This site on the P pilus assembly protein FimA, a pilin from Yersiniaceae, poses a problem of mixed chemistry. Its strands and loops place charged side chains, amides and exposed backbone beside hydrophobic groups. A binder has to cover the nonpolar surface while compensating the polar groups for the water they lose.

The target sequence is: MWGSVAGRKAFELAFNQCPAGLASIGYSFAATTQVLDAANGVVAPNATSSAGGVGIQLLRGNNLPVTFGTVYLLDNYNSSAKANYRVPMQAGLFQVGNAVTAGTANTAITFTLNYK

The starting binder, an antibody Fv, is: VH: QVQLVQSGAEVKKPGSSVKVSCKASGGSISNYRIGWVRQAPGQGLEWVGSVNAAFNVPNYARKFQGRVTITADKSSNIAYMELTSLRFEDTAVYYCARNRKKDLFGIKVPSFATLDVWGQGTTVTVSS VL: QSALTQPPSASGSPGQSVTISCTGTYNNIGNFDEVSWYQQHAGKVPKLMIFEVSKRPSGVPDRFSGSKSGNTASLTVSGLQAEDEADYYCSSVEAPTYAAVFGGGTKLTVL

Predicted structure:
């Protein structure tokens, strides 16, 4: 069924040695495969994947889907000191058809840092 | 066979600080997360925090935010936990442990909560 | 106050099965598959018995099993033996900070 989600997996991005003295640091995500459901942050598996009827859902650590192209602000940025930061993320499988077939589901996501 | 060996017991006064070391042998911490868990006498397990040793990026339990610093030195293969402004209720055994790796869509990454190799524990006693 | 709720005690006779519950929220047990169970004998360090809800590390007997439903994880110990008498703790990752959280522990007595 459309919208069924397999168990989500937590991961994090690490931003090392972020400079002091900025007003903010932002980050954004771009899909490298077709966006299947923009509202739910779902992209197609790549051409070498073998699973059928699934997309890959990308979420922020607060359980909200990623909006591709949106610039998010780095939480707790301290402009007074160079520091390391982490960004909690989640990924899961999202059903996009009436039937699911077993296999691999892979994609790549490009992210961009914006210093202001 | 990875082993974690912790520094010896400490007796501290309220208001002071303690720094516990956790040395790994039989394997590197370079691509692992190292967690810290404490257990007060007669009490359960309490997560203090962790560090992703690859990036030296810590994650602290809210209760300890502002009093704890957790670091990793990849070259010496040692992780550290420092707790400041000690109180009587900080009396506990402090464990380091290595987070088990998990599969993230074909890539092995450290887990956040799964502790598979434990140190022997370090007793910290806070008394006046 | 533990973030995950376990019964303080459980008991069973040799050869029986006992199930220990661990109740959390959507933001920990419900959403993620990173649920673990630890065994701790008196005076000893904890030992990982179950990870990723239901998986066993090498060397853990298959009479230890794990599952979850909604926001509740369960550890089942079948074929109880005297050496199973210990404290048992559950843990999970918790959004949004990805802290680890523990249950308060369950003292299992073998009668």
């Amino acid at each position: 069924m459309w919208g069924s989600v397999a168990g989500r997996k937590a991961f994090e991005l690490a931003f090392n040695q972020c400079p002091a003295g900025l007003a903010s640091i932002g980050y954004s995500f771009a899909a490298t495969t077709q966006v299947l459901d923009a509202a739910n942050g779902v992209v197609a598996p790549n051409a070498t994947s073998s699973a059928g009827g699934v997309g890959i859902q990308l979420l922020r650590g607060n359980n909200l889907p990623v909006t591709f192209g949106t610039v998010y602000l780095l939480d707790n940025y301290n402009s007074s000191a160079k520091a390391n930061y982490r960004v909690p993320m989640q990924a899961g499988l999202f059903q996009v058809g009436n039937a699911v077939t077993a296999g691999t589901a892979n994609t790549a996501i490009t992210f961009t840092l914006n210093y202001k | 066979q990875v082993q974690l060996v912790q520094s010896g017991a400490e007796v501290k006064k309220p208001g002071s600080s303690v720094k516990v070391s956790c040395k790994a042998s039989g394997g590197s911490i370079s691509n692992y997360r190292i967690g810290w868990v404490r257990q007060a006498p007669g009490q359960g397990l309490e997560w203090v925090g962790s560090v992703n040793a690859a990036f030296n990026v810590p994650n602290y339990a809210r209760k300890f935010q502002g009093r704890v610093t957790i670091t990793a030195d990849k070259s010496s293969n040692i992780a550290y936990m420092e707790l400041t402004s000690l109180r009587f209720e900080d009396t506990a055994v402090y464990y380091c442990a290595r987070n088990r790796k998990k599969d993230l869509f074909g890539i092995k990454v450290p887990s956040f909560a799964t502790l598979d190799v434990w140190g022997q524990g370090t007793t910290v006693t806070v008394s006046s | 106050q533990s973030a995950l709720t376990q019964p303080p005690s459980a008991s069973g006779s040799p050869g029986q099965s006992v199930t220990i519950s661990c109740t959390g929220t959507y933001n920990n047990i419900g959403n993620f598959d990173e649920v673990s169970w630890y065994q701790q004998h008196a005076g000893k360090v904890p030992k990982l018995m179950i990870f990723e809800v239901s998986k066993r590390p090498s060397g853990v007997p298959d009479r230890f099993s794990g599952s979850k439903s909604g926001n509740t994880a369960s550890l089942t110990v079948s074929g109880l033996q005297a050496e199973d008498e210990a404290d048992y703790y559950c843990s999970s990752v918790e959004a949004p900070t990805y802290a680890a959280v523990f249950g308060g522990g369950t003292k299992l007595t073998v009668l």

Numbering is sequential along each chain, with no antibody scheme applied. All structures here are predicted, and the binding outcomes are computed from them rather than measured. Each trial edits the best design so far, called the reference.

## Trial 1: light-chain 31

With N to F at light-chain position 31, binding is expected to fall far below that of the reference. The asparagine hydrogen-bonds to target R8, N63 and Q90, whereas the variant cannot be placed reliably. A bulky ring with no polar atoms probably suits these polar neighbours poorly. The edit is dropped.

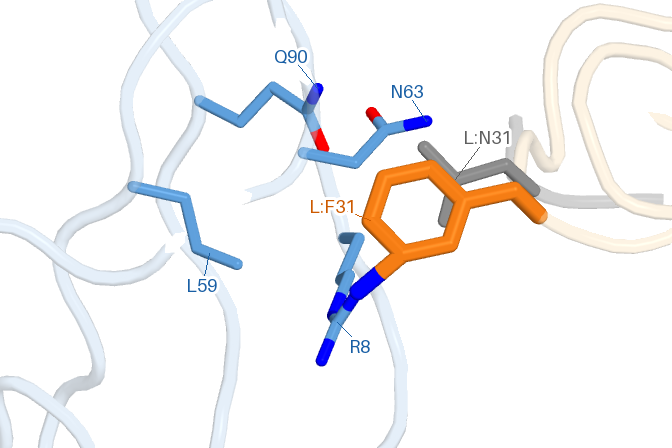
N to F at light-chain position 31, with the old side chain gray, the new one orange, and target R8, L59, N63 and Q90 blue. Here and below, any dashes link polar atoms that lie close in one sampled model; the text goes by what most predictions agree on, which may be fewer bonds.

## Trial 2: light-chain 32

For F to Y at light-chain position 32, predicted affinity declines. Both rings lie against target A10 and Q90, and tyrosine adds a hydrogen bond to Q90. The contacts do not explain the loss, though a new bond may fail to repay the cost of stripping water from a hydroxyl. Phenylalanine stays.

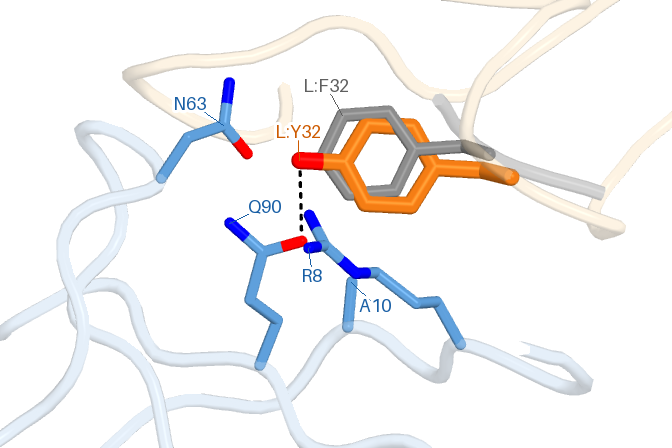
F to Y at light-chain position 32, with target R8, A10, N63 and Q90.

## Trial 3: two heavy-chain loops

Combining heavy-chain P to N at position 58, N to E at 59, L to Q at 104 and F to M at 105 makes for a binder of about the same predicted strength. The pose, however, changes. Positions 58 and 59 leave target R86, while 104 and 105 exchange target K9, F11 and A91 through L93 for contact with target W2. The tie therefore says little about what the original pose tolerates, and the reference stands.

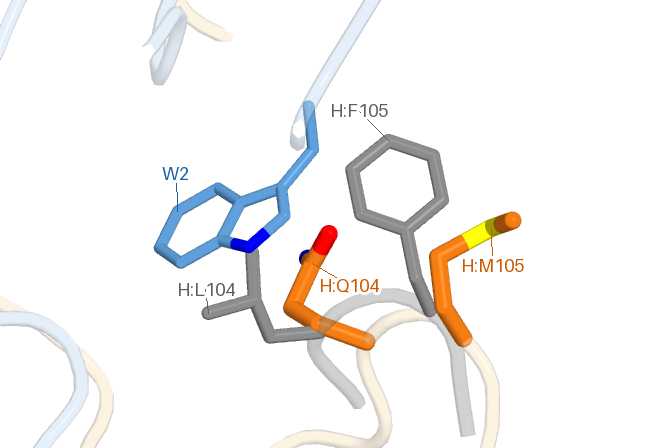
Heavy-chain F to M at position 105 and L to Q at 104, with target W2 and the old binder laid onto the new pose.

## Trial 4: heavy-chain 55

The variant with F to I at heavy-chain position 55 is predicted to be a far weaker binder. Phenylalanine rests on target A14 and N16, and with isoleucine no dependable pose emerges. Both are hydrophobic, so the ring's reach or flat face probably matters. The ring is retained.

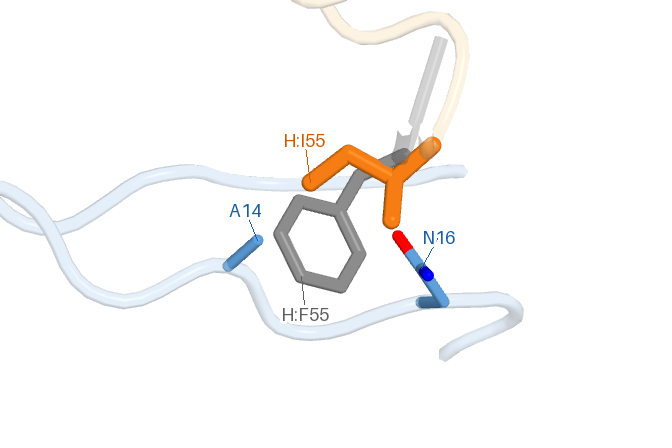
F to I at heavy-chain position 55, laid onto the earlier pose beside target A14 and N16.

## Trial 5: heavy-chain 58

When P to A at heavy-chain position 58 is set against the reference, modelled binding is essentially indistinguishable. Either residue only grazes target R86, suggesting a peripheral position. The salt bridge from light-chain D33 to target K9 disappears at no evident cost. The reference keeps proline.

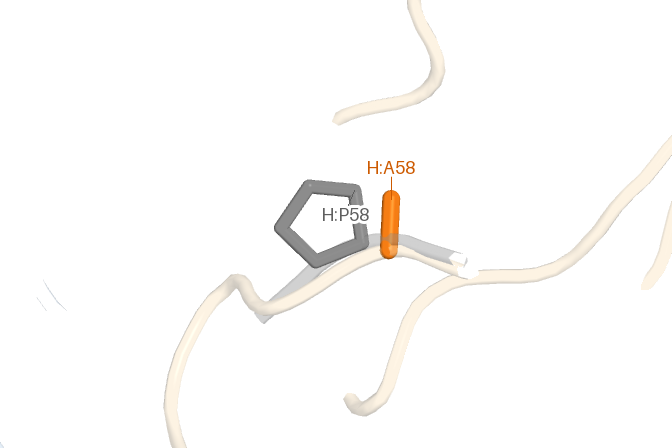
P to A at heavy-chain position 58, with no target residue close enough to draw.

## Trial 6: a proline and three rings

The heavy-chain edits are P to G at position 58 and F to I at 112, and the light-chain edits are Y to T at 26 and Y to E at 98. This variant is predicted to associate far less readily than the reference.

Beforehand, heavy-chain F112 covers target A10 through E12, light-chain Y26 bonds to target R8, and light-chain Y98 sits among target A10, G61, P88 and M89. Afterwards the placement is uncertain. Lost aromatic surface is a plausible cause, but no single edit can be blamed. All are discarded.

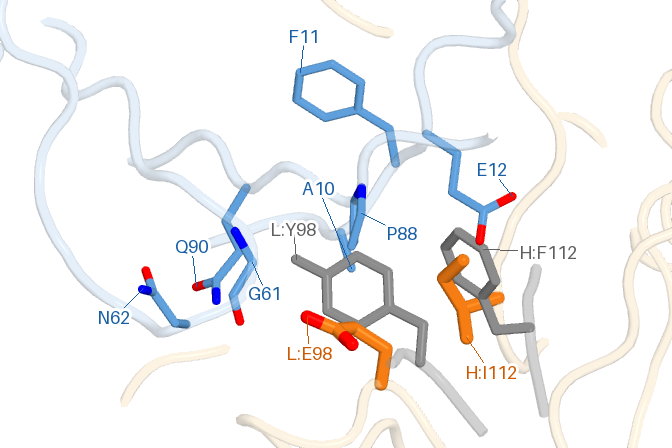
Y to E at light-chain position 98 and F to I at heavy-chain position 112, with target residues including A10, F11, E12 and P88.

## Trial 7: hydrophobic side chains

With heavy-chain L to H at position 104 and F to W at 105, plus light-chain F to V at 32 and Y to F at 98, binding is expected to decrease sharply. The original heavy-chain pair covers target K9, F11 and A91 through L93, and both light-chain rings meet target A10. No trustworthy complex results, perhaps because so many fitted surfaces change shape together. The reference is unchanged.

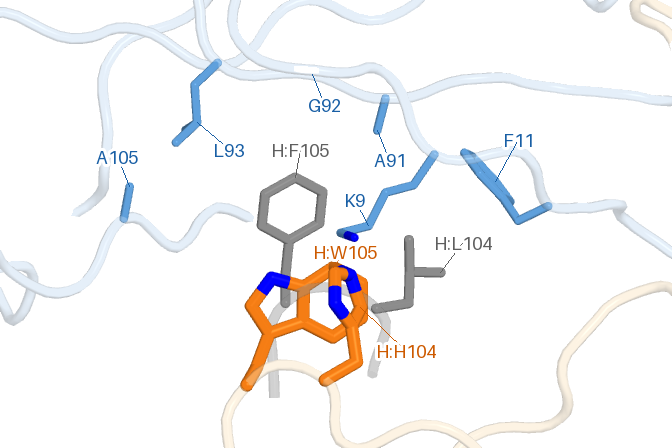
Heavy-chain F to W at position 105 and L to H at 104, laid onto the earlier pose near target K9, F11 and A91 through L93.

## Trial 8: heavy-chain 102

For K to Y at heavy-chain position 102, predicted affinity improves. Tyrosine preserves the hydrogen bond to the backbone of target A10 and also leans against target K9. The likely benefit is that a neutral ring can cover that lysine's carbon chain without placing another positive charge nearby.

Heavy-chain F105 gains contact with target I56 and A105, and the heavy-chain G106 backbone bonds to target N106, although some light-chain contacts lapse. This variant becomes the reference.

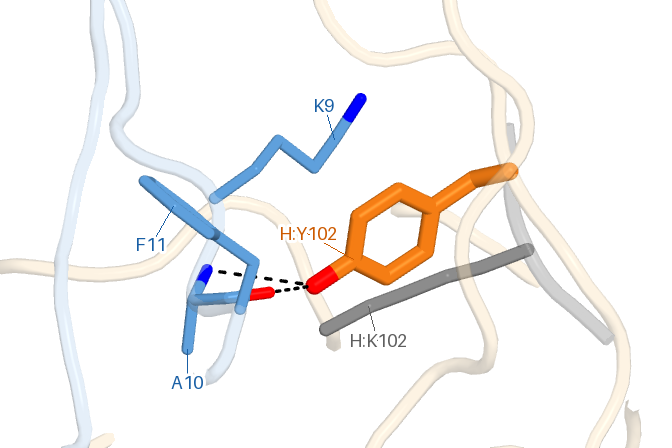
K to Y at heavy-chain position 102, with target K9, A10 and F11.

## Trial 9: loops on both chains

Heavy-chain D to N at position 103 and L to F at 115, with light-chain Y to L at 26 and Y to N at 98, make for a better predicted binder.

In the reference, light-chain Y98 bonds to target Q90 and the backbone of target G61. Asparagine instead bonds to the backbone of target F11 and M89 while staying against A10 and P88. Its short amide can both donate and accept, which may suit exposed strand backbone. Light-chain position 26 loses its bond to target R8, heavy-chain 103 still only brushes target K9, and heavy-chain 115 makes no lasting contact. The gain belongs to the whole set, and all four edits enter the new reference.

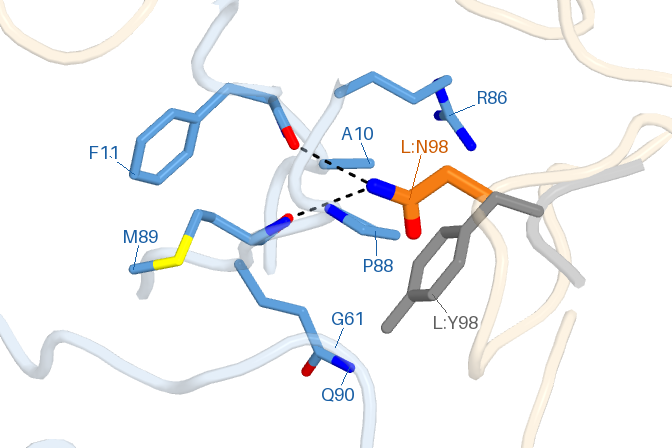
Y to N at light-chain position 98, with target residues including A10, F11, P88 and M89.

## Trial 10: charges and serines

The variant with heavy-chain R to F at position 33 and L to D at 104, plus light-chain V to S at 93 and N to S at 98, is predicted to bind far more weakly. It has no convincing pose. Phenylalanine cannot reproduce the salt bridge from heavy-chain R33 to target E12, and aspartate puts charge where leucine meets target F11. The serines also shrink side chains that touch target A10. Any of these may contribute, and none is kept.

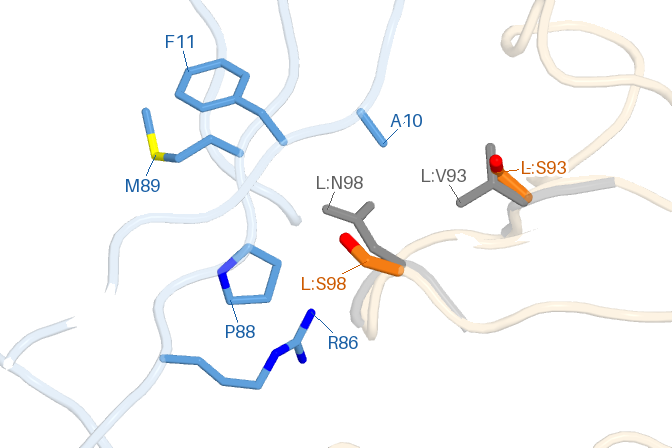
Light-chain N to S at position 98 and V to S at 93, laid onto the earlier pose near target A10, F11, P88 and M89.

## Trial 11: the third loops

Heavy-chain F to Y at position 105 joins light-chain A to L at 95, T to P at 97 and N to L at 98. Set against the reference, predicted binding is inferior.

Heavy-chain Y105 adds a bond to the backbone of target L93, and light-chain L95 settles against target G61, P88 and Q90. However, light-chain position 97 loses a backbone bond to target R86, and light-chain L98 loses the bonds to target F11 and M89. These losses may outweigh the additions. The reference stands.

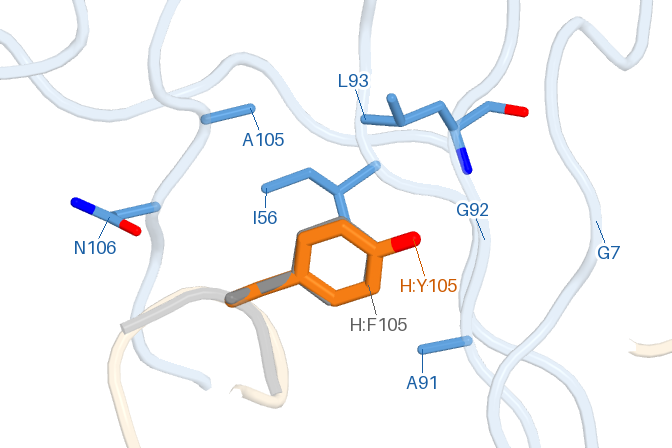
F to Y at heavy-chain position 105, with target residues including I56, A91, G92 and L93.

## Trial 12: light-chain 31 again

With N to H at light-chain position 31, the binder is predicted to associate about as readily as the reference. Both residues lie against target R8 and share a backbone-to-backbone bond with it, and histidine adds another hydrogen bond there. Its polarity may explain why it fares differently from phenylalanine, though the reference has changed since that trial. Asparagine stays.

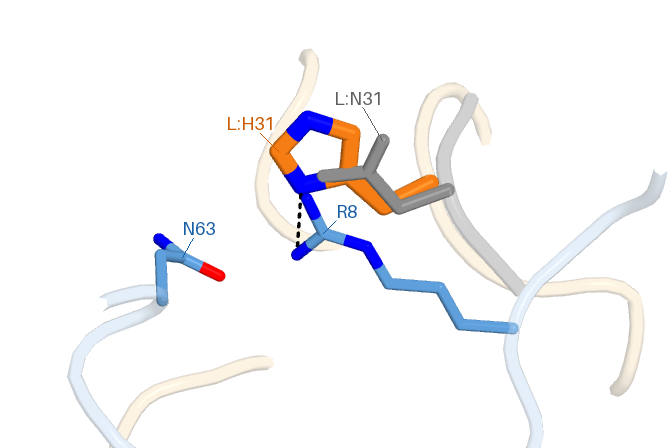
N to H at light-chain position 31, with target R8 and N63.

## Trial 13: leucines and rings

With heavy-chain K to L at position 108 and F to L at 115, plus light-chain L to Y at 26 and N to F at 98, binding is expected to decrease. Neither heavy-chain position holds a stable contact. Light-chain Y26 regains its bond to target R8, and light-chain F98 spreads over more surface but loses the bonds to the backbone of target F11 and M89. This again suggests, without isolating it, that those bonds are valuable. The edits are dropped.

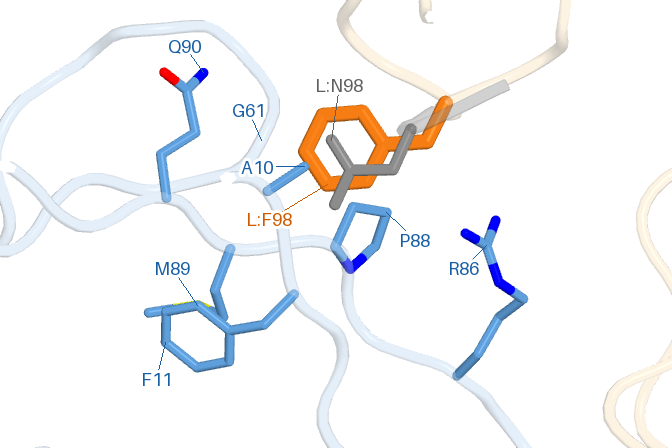
N to F at light-chain position 98, with target residues including A10, F11, G61, P88 and M89.

## Trial 14: methionines, a ring and an amide

For heavy-chain P to Y at position 58, L to M at 104 and F to M at 105, with light-chain D to N at 33, predicted affinity declines steeply. Heavy-chain 58 and light-chain 33 keep their contacts. Heavy-chain M104 retains target F11 but loses K9, and heavy-chain M105 retains target I56 but loses A91 through L93. In this pose, flexible methionines seem to cover the patch less well. Nothing carries forward.

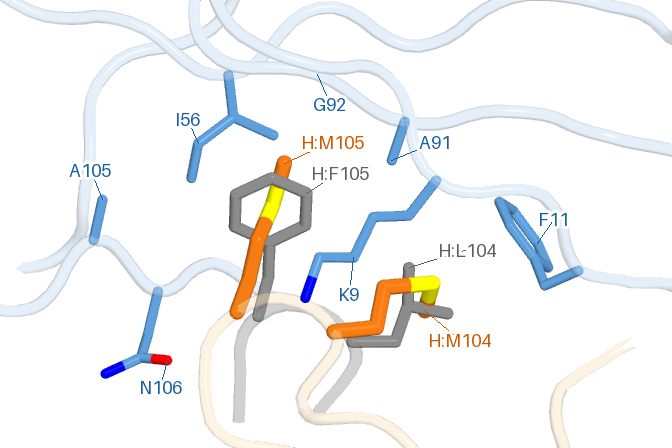
Heavy-chain F to M at position 105 and L to M at 104, with target residues including K9, F11, I56 and A91.

## Trial 15: heavy-chain 57

V to T at heavy-chain position 57 makes for an essentially unchanged binder in the prediction. Contact shifts from target R86 to N84 and Y85. The two side chains are similar in size and branching, which probably makes the exchange easy. The reference keeps valine.

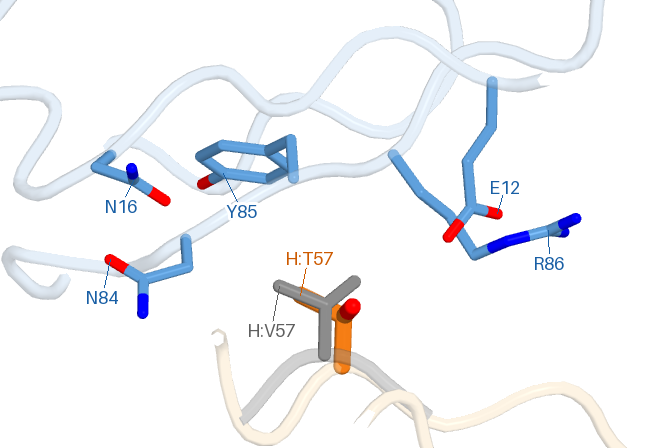
V to T at heavy-chain position 57, with target residues including N84, Y85 and R86.

## Trial 16: polarity and charge

The variant with heavy-chain N to L at position 56 and L to H at 104, plus light-chain D to S at 33 and E to N at 52, is a far weaker predicted binder. Its position on the target is unresolved. In the reference, light-chain E52 forms a salt bridge with target K9, heavy-chain L104 touches the same lysine, and light-chain D33 lies by target G7 and R8. Removing two acids beside this basic stretch plausibly hurts, but the effects cannot be separated. The set is discarded.

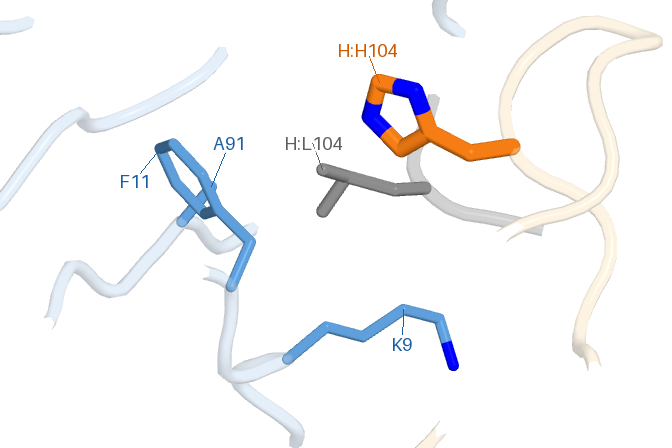
L to H at heavy-chain position 104, laid onto the earlier pose near target K9, F11 and A91.

## Trial 17: hydrogen-bonding positions

Heavy-chain N to R at position 52 and Y to K at 102 accompany light-chain N to T at 31 and N to Y at 98. Against the reference, computed binding is far inferior.

Heavy-chain 52 loses its bond to target E12, heavy-chain 102 stops covering target K9, and light-chain 98 bonds to the backbone of target M89 but no longer F11. Light-chain T31 preserves the contacts with target R8. The reversals at 102 and 98 fit the earlier trials, though the new arginine may also contribute. The reference stands.

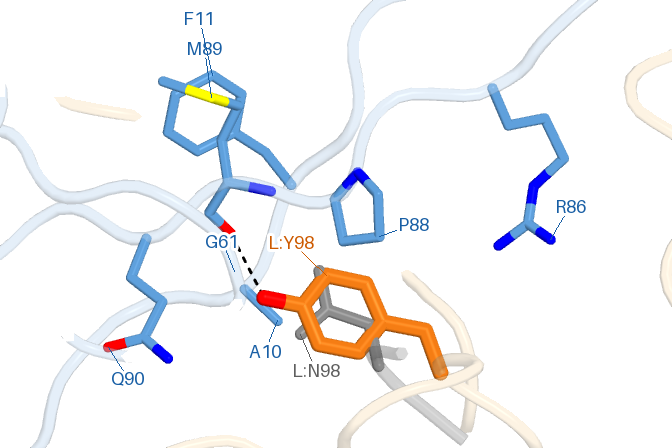
N to Y at light-chain position 98, with target residues including A10, F11, P88 and M89.

## What the target wants

The best design is the trial 9 variant, predicted to bind far better than the start. It carries heavy-chain Y102, N103 and F115 and light-chain L26 and N98.

Its sequence is: VH: QVQLVQSGAEVKKPGSSVKVSCKASGGSISNYRIGWVRQAPGQGLEWVGSVNAAFNVPNYARKFQGRVTITADKSSNIAYMELTSLRFEDTAVYYCARNRKYNLFGIKVPSFATFDVWGQGTTVTVSS VL: QSALTQPPSASGSPGQSVTISCTGTLNNIGNFDEVSWYQQHAGKVPKLMIFEVSKRPSGVPDRFSGSKSGNTASLTVSGLQAEDEADYYCSSVEAPTNAAVFGGGTKLTVL

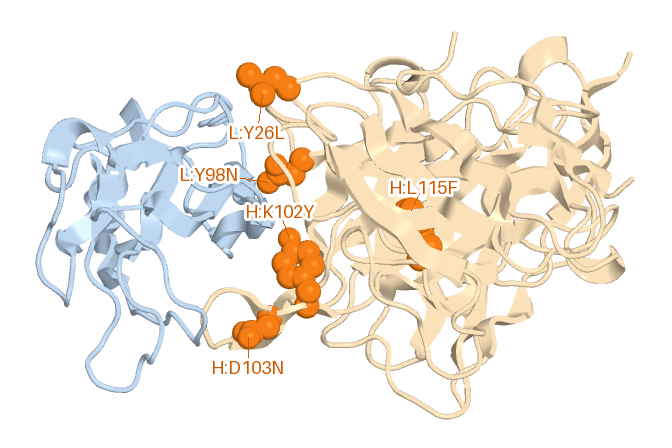
The final complex, with the target pale blue, the binder pale orange and side chains that differ from the start as orange spheres.

The predictions favor an interface centred on target R8 through E12 and P88 through L93. At heavy-chain 102 they prefer tyrosine, which covers target K9 while bonding to backbone, and this is the only gain traced to a single edit. At light-chain 98 they appear to prefer a small amide bridging the backbone of target F11 and M89, though that evidence comes from combined edits.

Around this centre, they favor phenylalanine at heavy-chain 55 and light-chain 32, and a polar residue such as asparagine or histidine at light-chain 31. Less directly, they support hydrophobic heavy-chain L104, F105 and F112, heavy-chain R33 and N52 as partners for target E12, and acidic light-chain E52 opposite target K9. Heavy-chain 57 and 58 tolerate modest changes.

The predictions argue against replacing bonding amides with nonpolar bulk, trading fitted rings for smaller or more flexible side chains, and removing complementary charges. They also give no reason to add a hydrogen bond for its own sake, since an extra one at light-chain 31 or 32 brings no predicted gain.